# Redesigning a nanobody against a lipoprotein

The starting design is a 116-residue nanobody that sits along a strand of its target, a lipoprotein, and the loop that follows it. Every structure and binding outcome here comes from prediction, and none has been measured.

Target sequence: MGKSNHYIYSIIFLILLVLTGCGKKYTITPDLLPTAHVNQEYRQLIQISGGQVVDKNAELTTDIPEDLGITVKPENDLSRYNIIEIKGKPKYEGTYSISIYADFFGGGNNEIKKTYTLKVEK

Starting nanobody: QLQLVESGGGLVQAGGSLRLSCTASGSAKAMGWFRQGPGKEREFVAYIFWSNGSTYYADSVKGRFTISRDNAKNTLYLQMNSLKSEDTAVYYCAAVRLGGFNFSVWGKGTRVTVSS

Folding the sequences together gives this model.
Amino acid sequence: MGKSNHYIYSIIFLILLVLTGCGKKYTITPDLLPTAHVNQEYRQLIQISGGQVVDKNAELTTDIPEDLGITVKPENDLSRYNIIEIKGKPKYEGTYSISIYADFFGGGNNEIKKTYTLKVEK
Amino acid sequence: QLQLVESGGGLVQAGGSLRLSCTASGSAKAMGWFRQGPGKEREFVAYIFWSNGSTYYADSVKGRFTISRDNAKNTLYLQMNSLKSEDTAVYYCAAVRLGGFNFSVWGKGTRVTVSS
Repeated sequence: MGKSNHYIYSIIFLILLVLTGCGKKYTITPDLLPTAHVNQEYRQLIQISGGQVVDKNAELTTDIPEDLGITVKPENDLSRYNIIEIKGKPKYEGTYSISIYADFFGGGNNEIKKTYTLKVEK
Repeated sequence: QLQLVESGGGLVQAGGSLRLSCTASGSAKAMGWFRQGPGKEREFVAYIFWSNGSTYYADSVKGRFTISRDNAKNTLYLQMNSLKSEDTAVYYCAAVRLGGFNFSVWGKGTRVTVSS
């Protein structure tokens, strides 16, 4: 009854999501970083999807001061530059940038170049 | 022991141009320029990623400032055109160490004064 219609609509919805994504092979999420707050623990993952980043070409830099209490680095040795972790407890207010460049194995001229703003408020 | 030495600062009239230089004593992952105006927080200006020359600019300087490098001399440049009074600041060269992600090495700075 309604169960078979649910599965059909779910399958159609999943197919539509795949089809709408075909023109964007490589993606980076989130679009914007959530605001951080002084003395509150912060953790955000930046995820690059659609392919394996060529680690030797990857660029990750930030103007976050060392004493702020926030670190930015690849999450672990397995995901390398496909997952970047922003983590820590910031000690003071400020506005900072995190810049990422990635290209991909088998990706031709496709690349991701993104600069995030991290805002730290009271 | 990476060390950065800036030069090229000075007094210049509004609308004028100035070129800053920064010589590094060793290898860096990225090098860039920050500035601190009177009574203001230090702010990002521009940087270049050393391996491939990719450049990044603050919105306030796009189209007016150009960052470049000379790999053979281990030297970073900032060409500043169409200077405005709000560009008055101490300009600091900064670097990201190999294996690092933060700008953690800093020069002593060079003063730029833009008079109107």

Numbering runs sequentially along each chain and follows no antibody scheme. Target residues are marked as such, and all others are the nanobody's.

In CDR3, Phe101 and Phe103 form backbone hydrogen bonds with the backbone of target Thr62, while Asn102 bonds to the backbone of target Ile64. The Phe101 ring rests against target Leu60, Lys73, Pro74 and Tyr81. Around CDR2, Phe49, Asn52, Ser54 and Tyr56 gather at the acidic target Glu59. From the framework, Tyr47 bonds to target Thr61 and Phe34 touches target Asp63. Each variant is made from, and compared with, the best design so far, called the parent.

1. Should Phe49Arg+Phe101Tyr be considered a downgrade from the starting design? No, it is a large predicted upgrade. Where Phe49 only lay against target Glu59, arginine forms a salt bridge with it and bonds to target Thr61. Tyr101 keeps the old ring's neighbors, adds target Val72 and hydrogen-bonds to target Tyr81, though its backbone bond to target Thr62 goes. Ser54 and Tyr56 also release target Glu59. Either change could account for the gain, and both pass into the new parent.

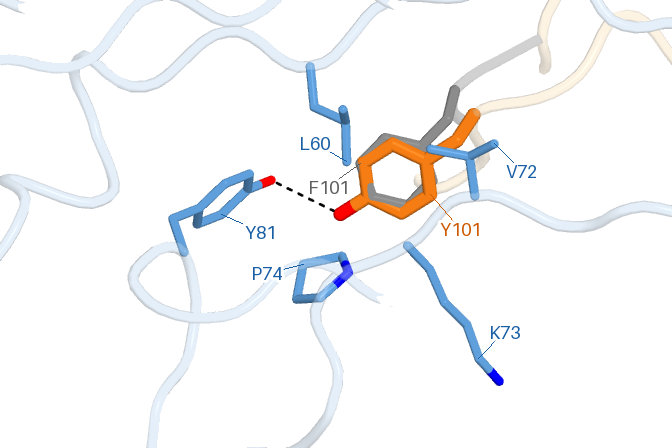
Phe101Tyr, with the old side chain in gray, the new one in orange, and target Leu60, Val72, Lys73, Pro74 and Tyr81 in blue. The close-ups each come from a single predicted structure, whose polar contacts are dashed; the text follows the consensus of the predictions, so the two can differ.

2. True or false: Tyr101Ile would outperform the parent. False, it is predicted to do far worse, and no reliable binding position emerges. Isoleucine is hydrophobic but lacks the ring that reached target Lys73 and Pro74, and has no hydroxyl to offer target Tyr81. This parent may depend on those contacts.

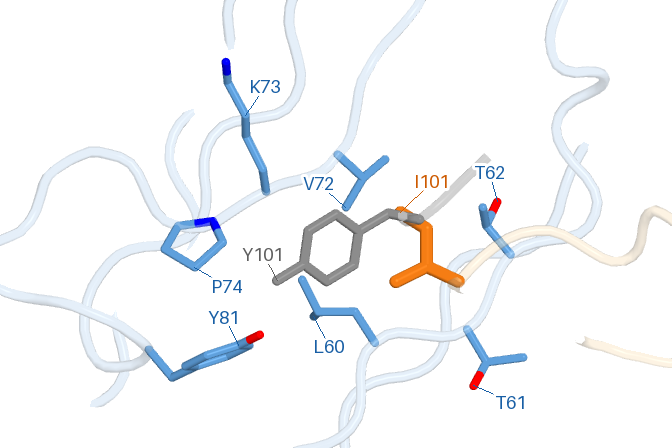
Tyr101Ile beside target Leu60, Val72, Pro74 and Tyr81.

3. Is Asn102Tyr bad news for binding? Yes, predicted binding suffers badly, and the nanobody's placement becomes uncertain. In the parent, Asn102 hydrogen-bonds to the backbone of target Ile64, Ile70 and Val72. A small amide suits such close polar contacts, and a bulky ring probably cannot reproduce them.

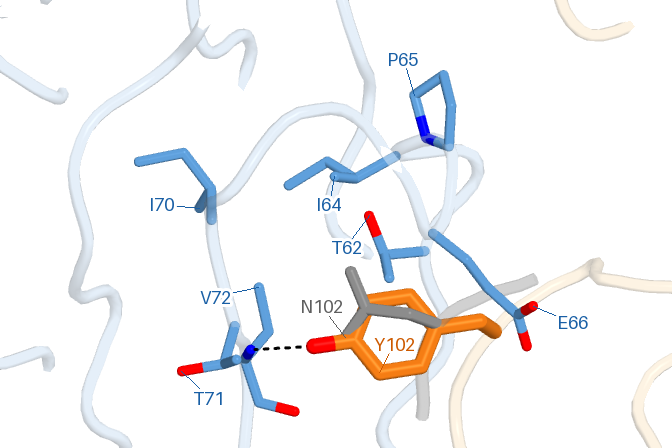
Asn102Tyr near target Ile64, Glu66, Ile70 and Val72.

4. Does Tyr101Val count as a step down from the parent? Yes, a steep one in the prediction, with no convincing complex. Valine is smaller still than isoleucine and likely covers little of the patch that tyrosine spans, from target Leu60 to target Tyr81.

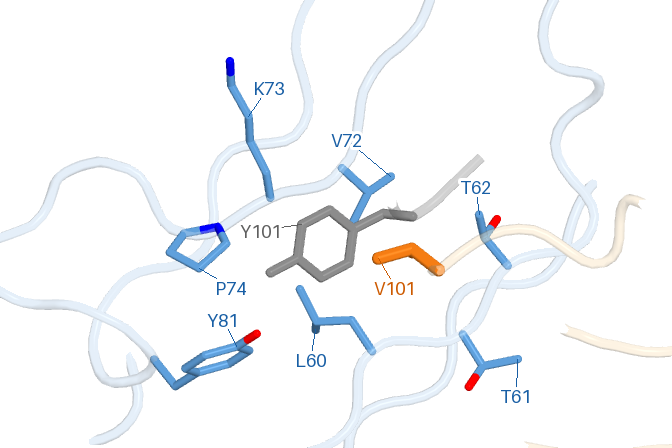
Tyr101Val with target Leu60, Val72, Lys73, Pro74 and Tyr81.

5. True or false: Arg49Ile+Ser104Ile would bind better than the parent. False, it is expected to fall far short and cannot be placed with confidence. Ile49 cannot keep the salt bridge to target Glu59, and Ile104 puts a greasy group where serine touched target Glu66. Both set hydrocarbon beside an acid, so either could be responsible.

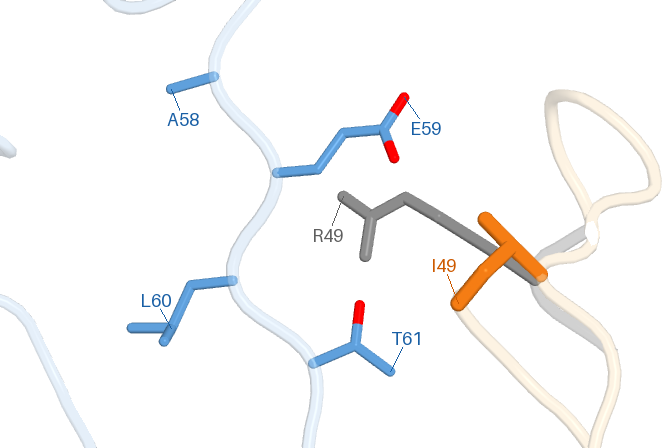
Arg49Ile, with the variant laid onto the parent's pose, beside target Ala58, Glu59, Leu60 and Thr61.

6. Does Ser54Arg+Tyr101Ile spell trouble for binding? No, predicted binding improves. Ser54 had no steady contact, whereas Arg54 forms a second salt bridge to target Glu59 and both touches and hydrogen-bonds to target Tyr101. The nanobody's Ile101 lies against target Leu60, Thr62 and Val72 and regains the backbone bond to target Thr62. The whole nanobody shifts, with Glu41 reaching target Thr95 and Arg42 leaving target Asp67 and Tyr92. Only Arg54 separates this design from variant 2, so the arginine appears to make isoleucine workable, perhaps by anchoring the shifted pose. Both changes enter the new parent.

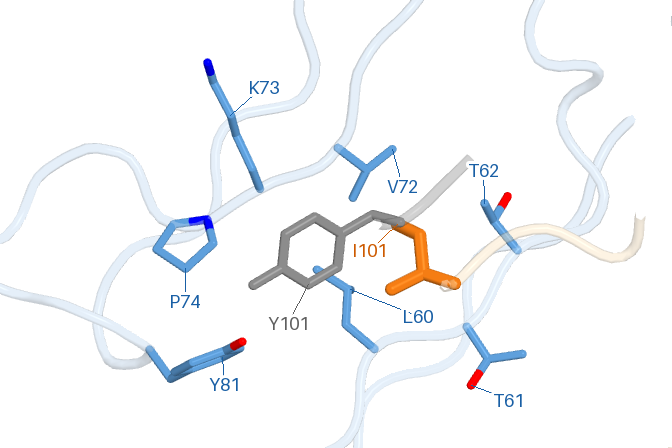
Tyr101Ile among target Leu60, Thr62, Val72 and Tyr81.

7. Should Arg54His+Thr55Asp be considered a downgrade? Yes, the prediction puts it below the parent. His54 still touches target Tyr101 but offers target Glu59 only a hydrogen bond. Asp55 keeps threonine's backbone bond to target Lys113 and adds a salt bridge there. The new charge pair may be worth less than the lost one, though the two changes are not separated.

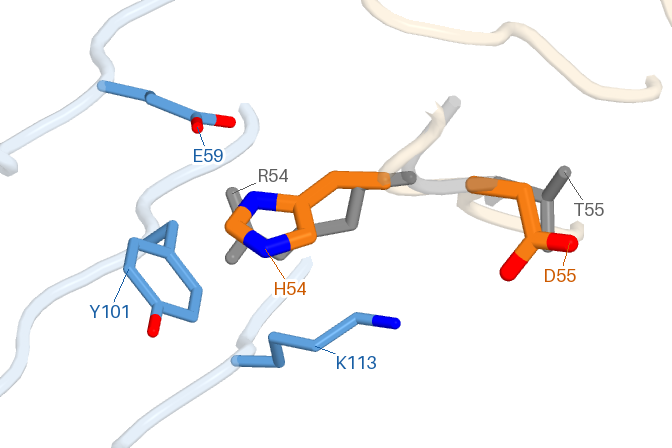
Arg54His+Thr55Asp with target Glu59, Tyr101 and Lys113.

8. True or false: Arg49Lys+Arg54Tyr would beat the parent. False, it is predicted to trail far behind, without a dependable pose. Both arginines that pair with target Glu59 are replaced. Lysine keeps the charge but lacks arginine's broad hydrogen-bonding head, and tyrosine is neutral, so the hold on that acid plausibly weakens.

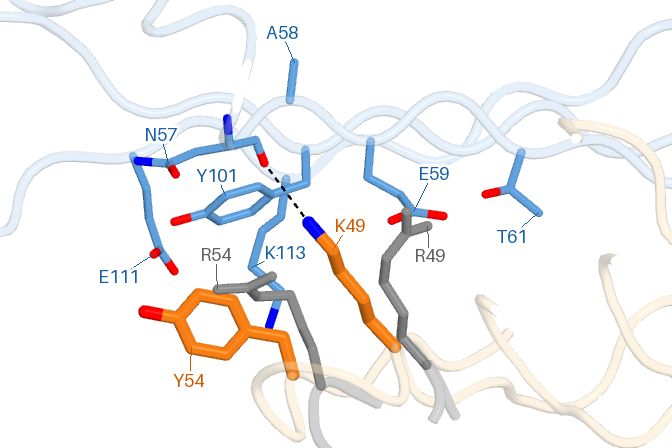
Arg49Lys+Arg54Tyr near target Glu59, Thr61, Tyr101 and Lys113.

9. Is Arg54Tyr+Thr55Pro bad news? Yes, computed binding drops sharply, and the pose is unresolved. Tyrosine cannot supply the salt bridge from position 54 to target Glu59. Proline restricts the backbone and removes its amide hydrogen, which could disturb the bond that Thr55 made to target Lys113. Their shares of the loss are unknown.

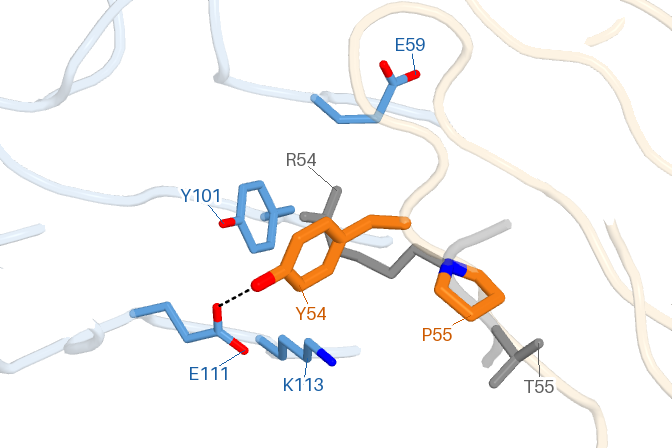
Arg54Tyr+Thr55Pro beside target Glu59, Tyr101, Glu111 and Lys113.

10. Is Tyr47Arg+Phe103Tyr a step backward from the parent? Yes, it is a predicted downgrade. Arg47 gains a salt bridge to target Glu59 but gives up tyrosine's contacts with target Thr61 and Ser99. Tyr103, like phenylalanine, bonds to the backbone of target Thr62 and touches target Asp63, but it leaves target Thr61. Meanwhile Asn52 releases target Glu59, and Ile101 no longer rests on target Thr62 or Val72. A third arginine at one acid may add too little to repay these losses.

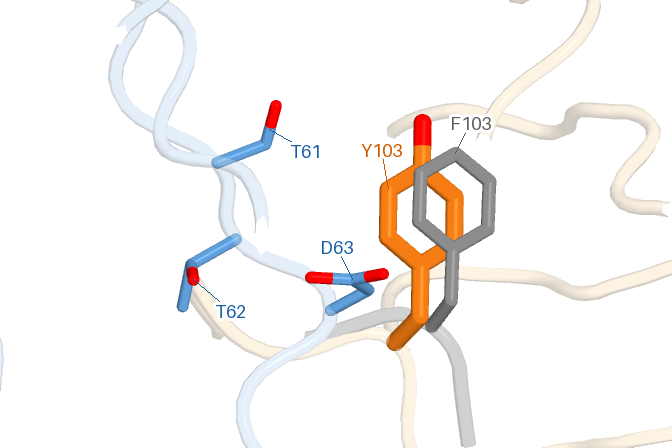
Phe103Tyr alongside target Thr61, Thr62 and Asp63.

11. True or false: Arg54Val would outperform the parent. False, its modelled binding is far poorer, with no trustworthy placement. Short, uncharged valine cannot pair with target Glu59 and may not reach target Tyr101. As a lone change, it points directly to this parent's reliance on Arg54.

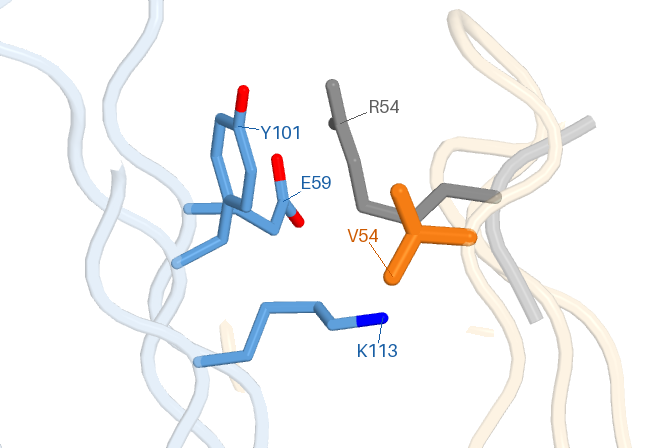
Arg54Val with target Glu59, Tyr101 and Lys113.

12. Does Asn102Asp hurt binding? Yes, severely in the prediction, which settles on no clear complex. Asn102 bonds to the backbone of target Ile64 and touches target Thr62 and Glu66. Aspartate has nearly the same shape, but its side chain cannot donate a hydrogen bond and brings negative charge to an acidic loop. Fitting the space seems not to be enough.

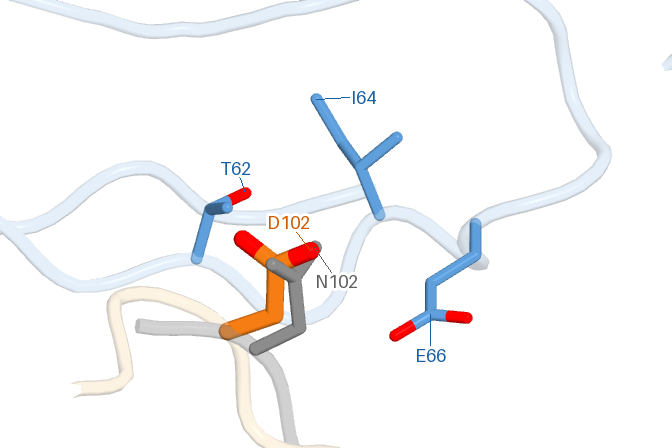
Asn102Asp beside target Thr62, Ile64 and Glu66.

13. Should Phe103Lys be counted a downgrade? Yes, a large predicted one that leaves the pose in doubt. Phe103 lies against target Thr61 and Asp63 while its backbone pairs with target Thr62. Lysine might seem suited to the nearby acids, but a flexible charged chain probably cannot replace the flat ring's packing.

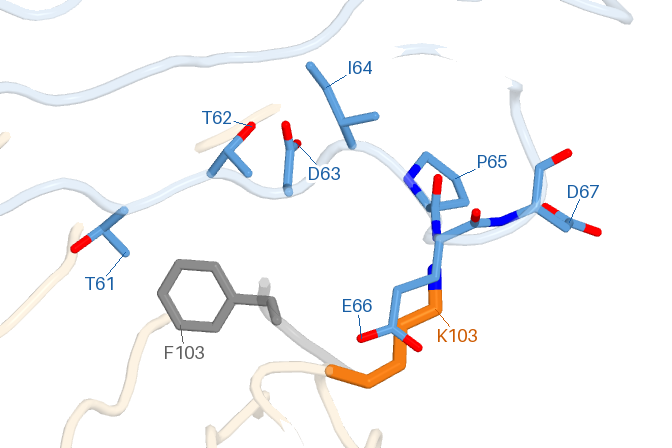
Phe103Lys, with the variant laid onto the parent's pose, near target Thr61, Thr62, Asp63 and Glu66.

14. True or false: Tyr56Ile would bind better than the parent. True, it is predicted to outperform it. Tyr56, at the edge of CDR2, bonded to target Glu59 and touched target Ser99 and Lys113, and isoleucine keeps only the last contact. A few others lapse, including the bond from Asn52 to target Glu59. In return, Arg42 forms a salt bridge with target Asp63, Glu41 settles against target Thr95 and Phe44 meets target Thr115. The smaller side chain may let the framework seat more closely. This variant becomes the parent.

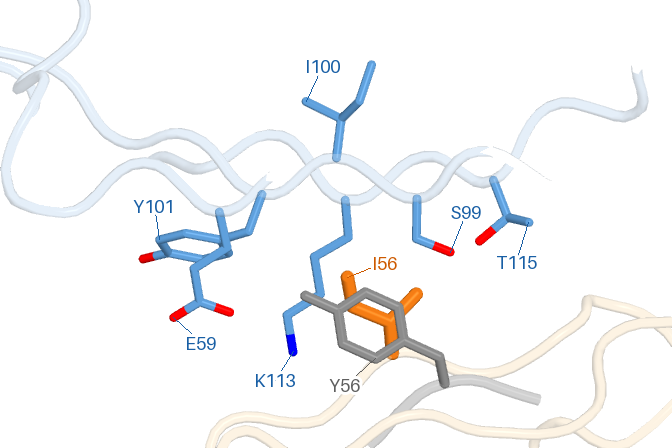
Tyr56Ile among target Glu59, Ser99, Lys113 and Thr115.

15. Is Phe103Leu bad news for binding? Yes, expected binding falls steeply, and no firm pose is found. Leucine keeps the hydrophobic character but loses the ring that rested on target Asp63. Taken with the lysine result, this suggests that an aromatic shape helps support the backbone pairing with target Thr62.

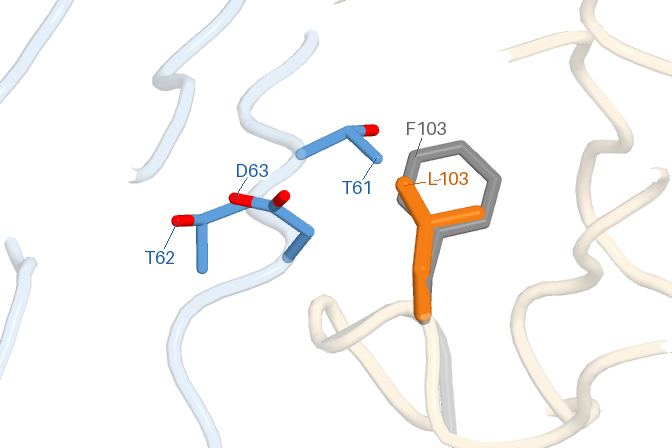
Phe103Leu next to target Thr61, Thr62 and Asp63.

16. Would Ile101Tyr be a downgrade from the parent? Yes, by a wide predicted margin. Tyrosine keeps the contact with target Leu60 and the backbone bond to target Thr62, trades target Val72 for target Pro74, and bonds to target Tyr81. These contacts do not explain so large a drop. Tyrosine beats isoleucine in the earlier parent with Ser54 and Tyr56, so the preference appears to depend on the rest of the interface.

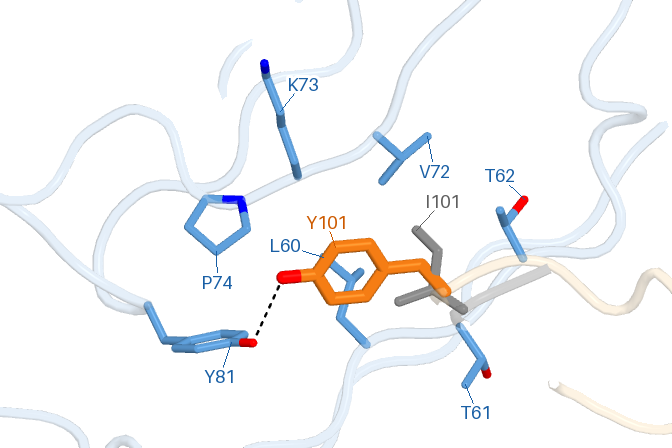
Ile101Tyr with target Leu60, Thr62, Val72, Pro74 and Tyr81.

17. True or false: Arg54Ser+Ile101Phe would beat the parent. False, it is predicted to fare far worse, with no credible docking position. Both positions return to their starting residues. Serine forfeits a salt bridge to target Glu59, and phenylalanine may fit poorly where isoleucine met target Leu60 and Val72. This pair alone cannot show which matters more.

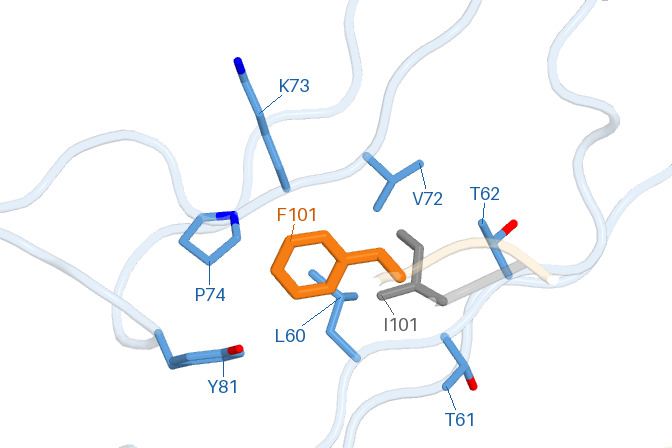
Ile101Phe near target Leu60, Thr62, Val72 and Tyr81.

18. Does Arg54Ser on its own spell trouble? Yes, predicted binding suffers greatly. Serine still touches target Tyr101, but the salt bridge to target Glu59 is gone, and Glu41 leaves target Thr95. New contacts, such as Lys29 with target Glu59 and Tyr47 with target Ser99, do not compensate. As with valine, the missing charge and reach are the likely cause.

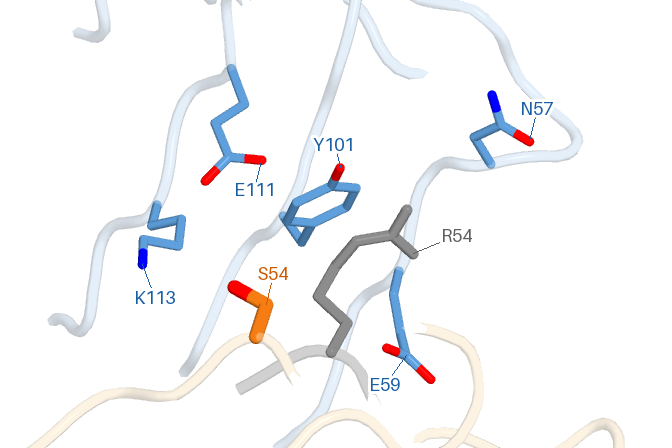
Arg54Ser beside target Glu59, Tyr101 and Lys113.

The best design overall is variant 14, which carries Phe49Arg+Ser54Arg+Tyr56Ile+Phe101Ile. It is predicted to bind far better than the start, with a confidently modelled interface.

Final nanobody: QLQLVESGGGLVQAGGSLRLSCTASGSAKAMGWFRQGPGKEREFVAYIRWSNGRTIYADSVKGRFTISRDNAKNTLYLQMNSLKSEDTAVYYCAAVRLGGINFSVWGKGTRVTVSS

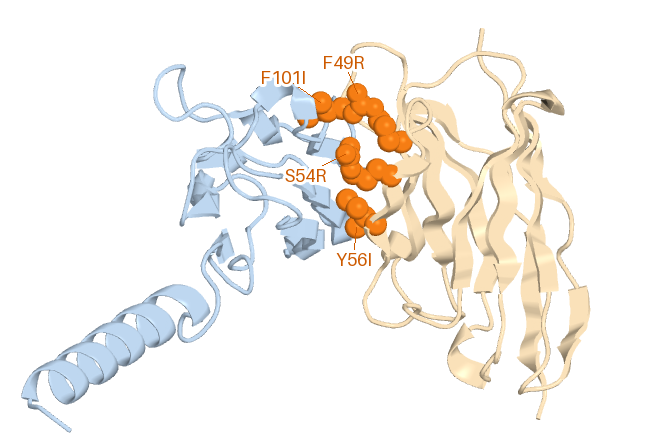
The whole final complex, with the target in pale blue, the nanobody in pale orange and the side chains that differ from the start as orange spheres.

The predictions favor a binder that meets target Glu59 with long, positive side chains at positions 49 and 54. The case for Arg54 is the firmer one, since position 49 never changes alone. Nearby, they prefer isoleucine to tyrosine at 56, against target Lys113, with the framework touching target Asp63, Thr95 and Thr115.

They also favor a CDR3 whose backbone pairs with target Thr62. That stretch does best with a small neutral amide at 102, bonding to the backbone of target Ile64, and phenylalanine at 103, against target Asp63. Position 101 needs to pack against target Leu60 and Val72, with isoleucine preferred once Arg54 and Ile56 are present, and tyrosine in the earlier parent that lacks them.

The predictions argue against neutral replacements for Arg54, bulk or negative charge at 102, and loss of the ring at 103. An extra salt bridge or hydrogen bond is no guarantee of improvement, and a side chain favored in one design needs checking again when the rest of the interface changes.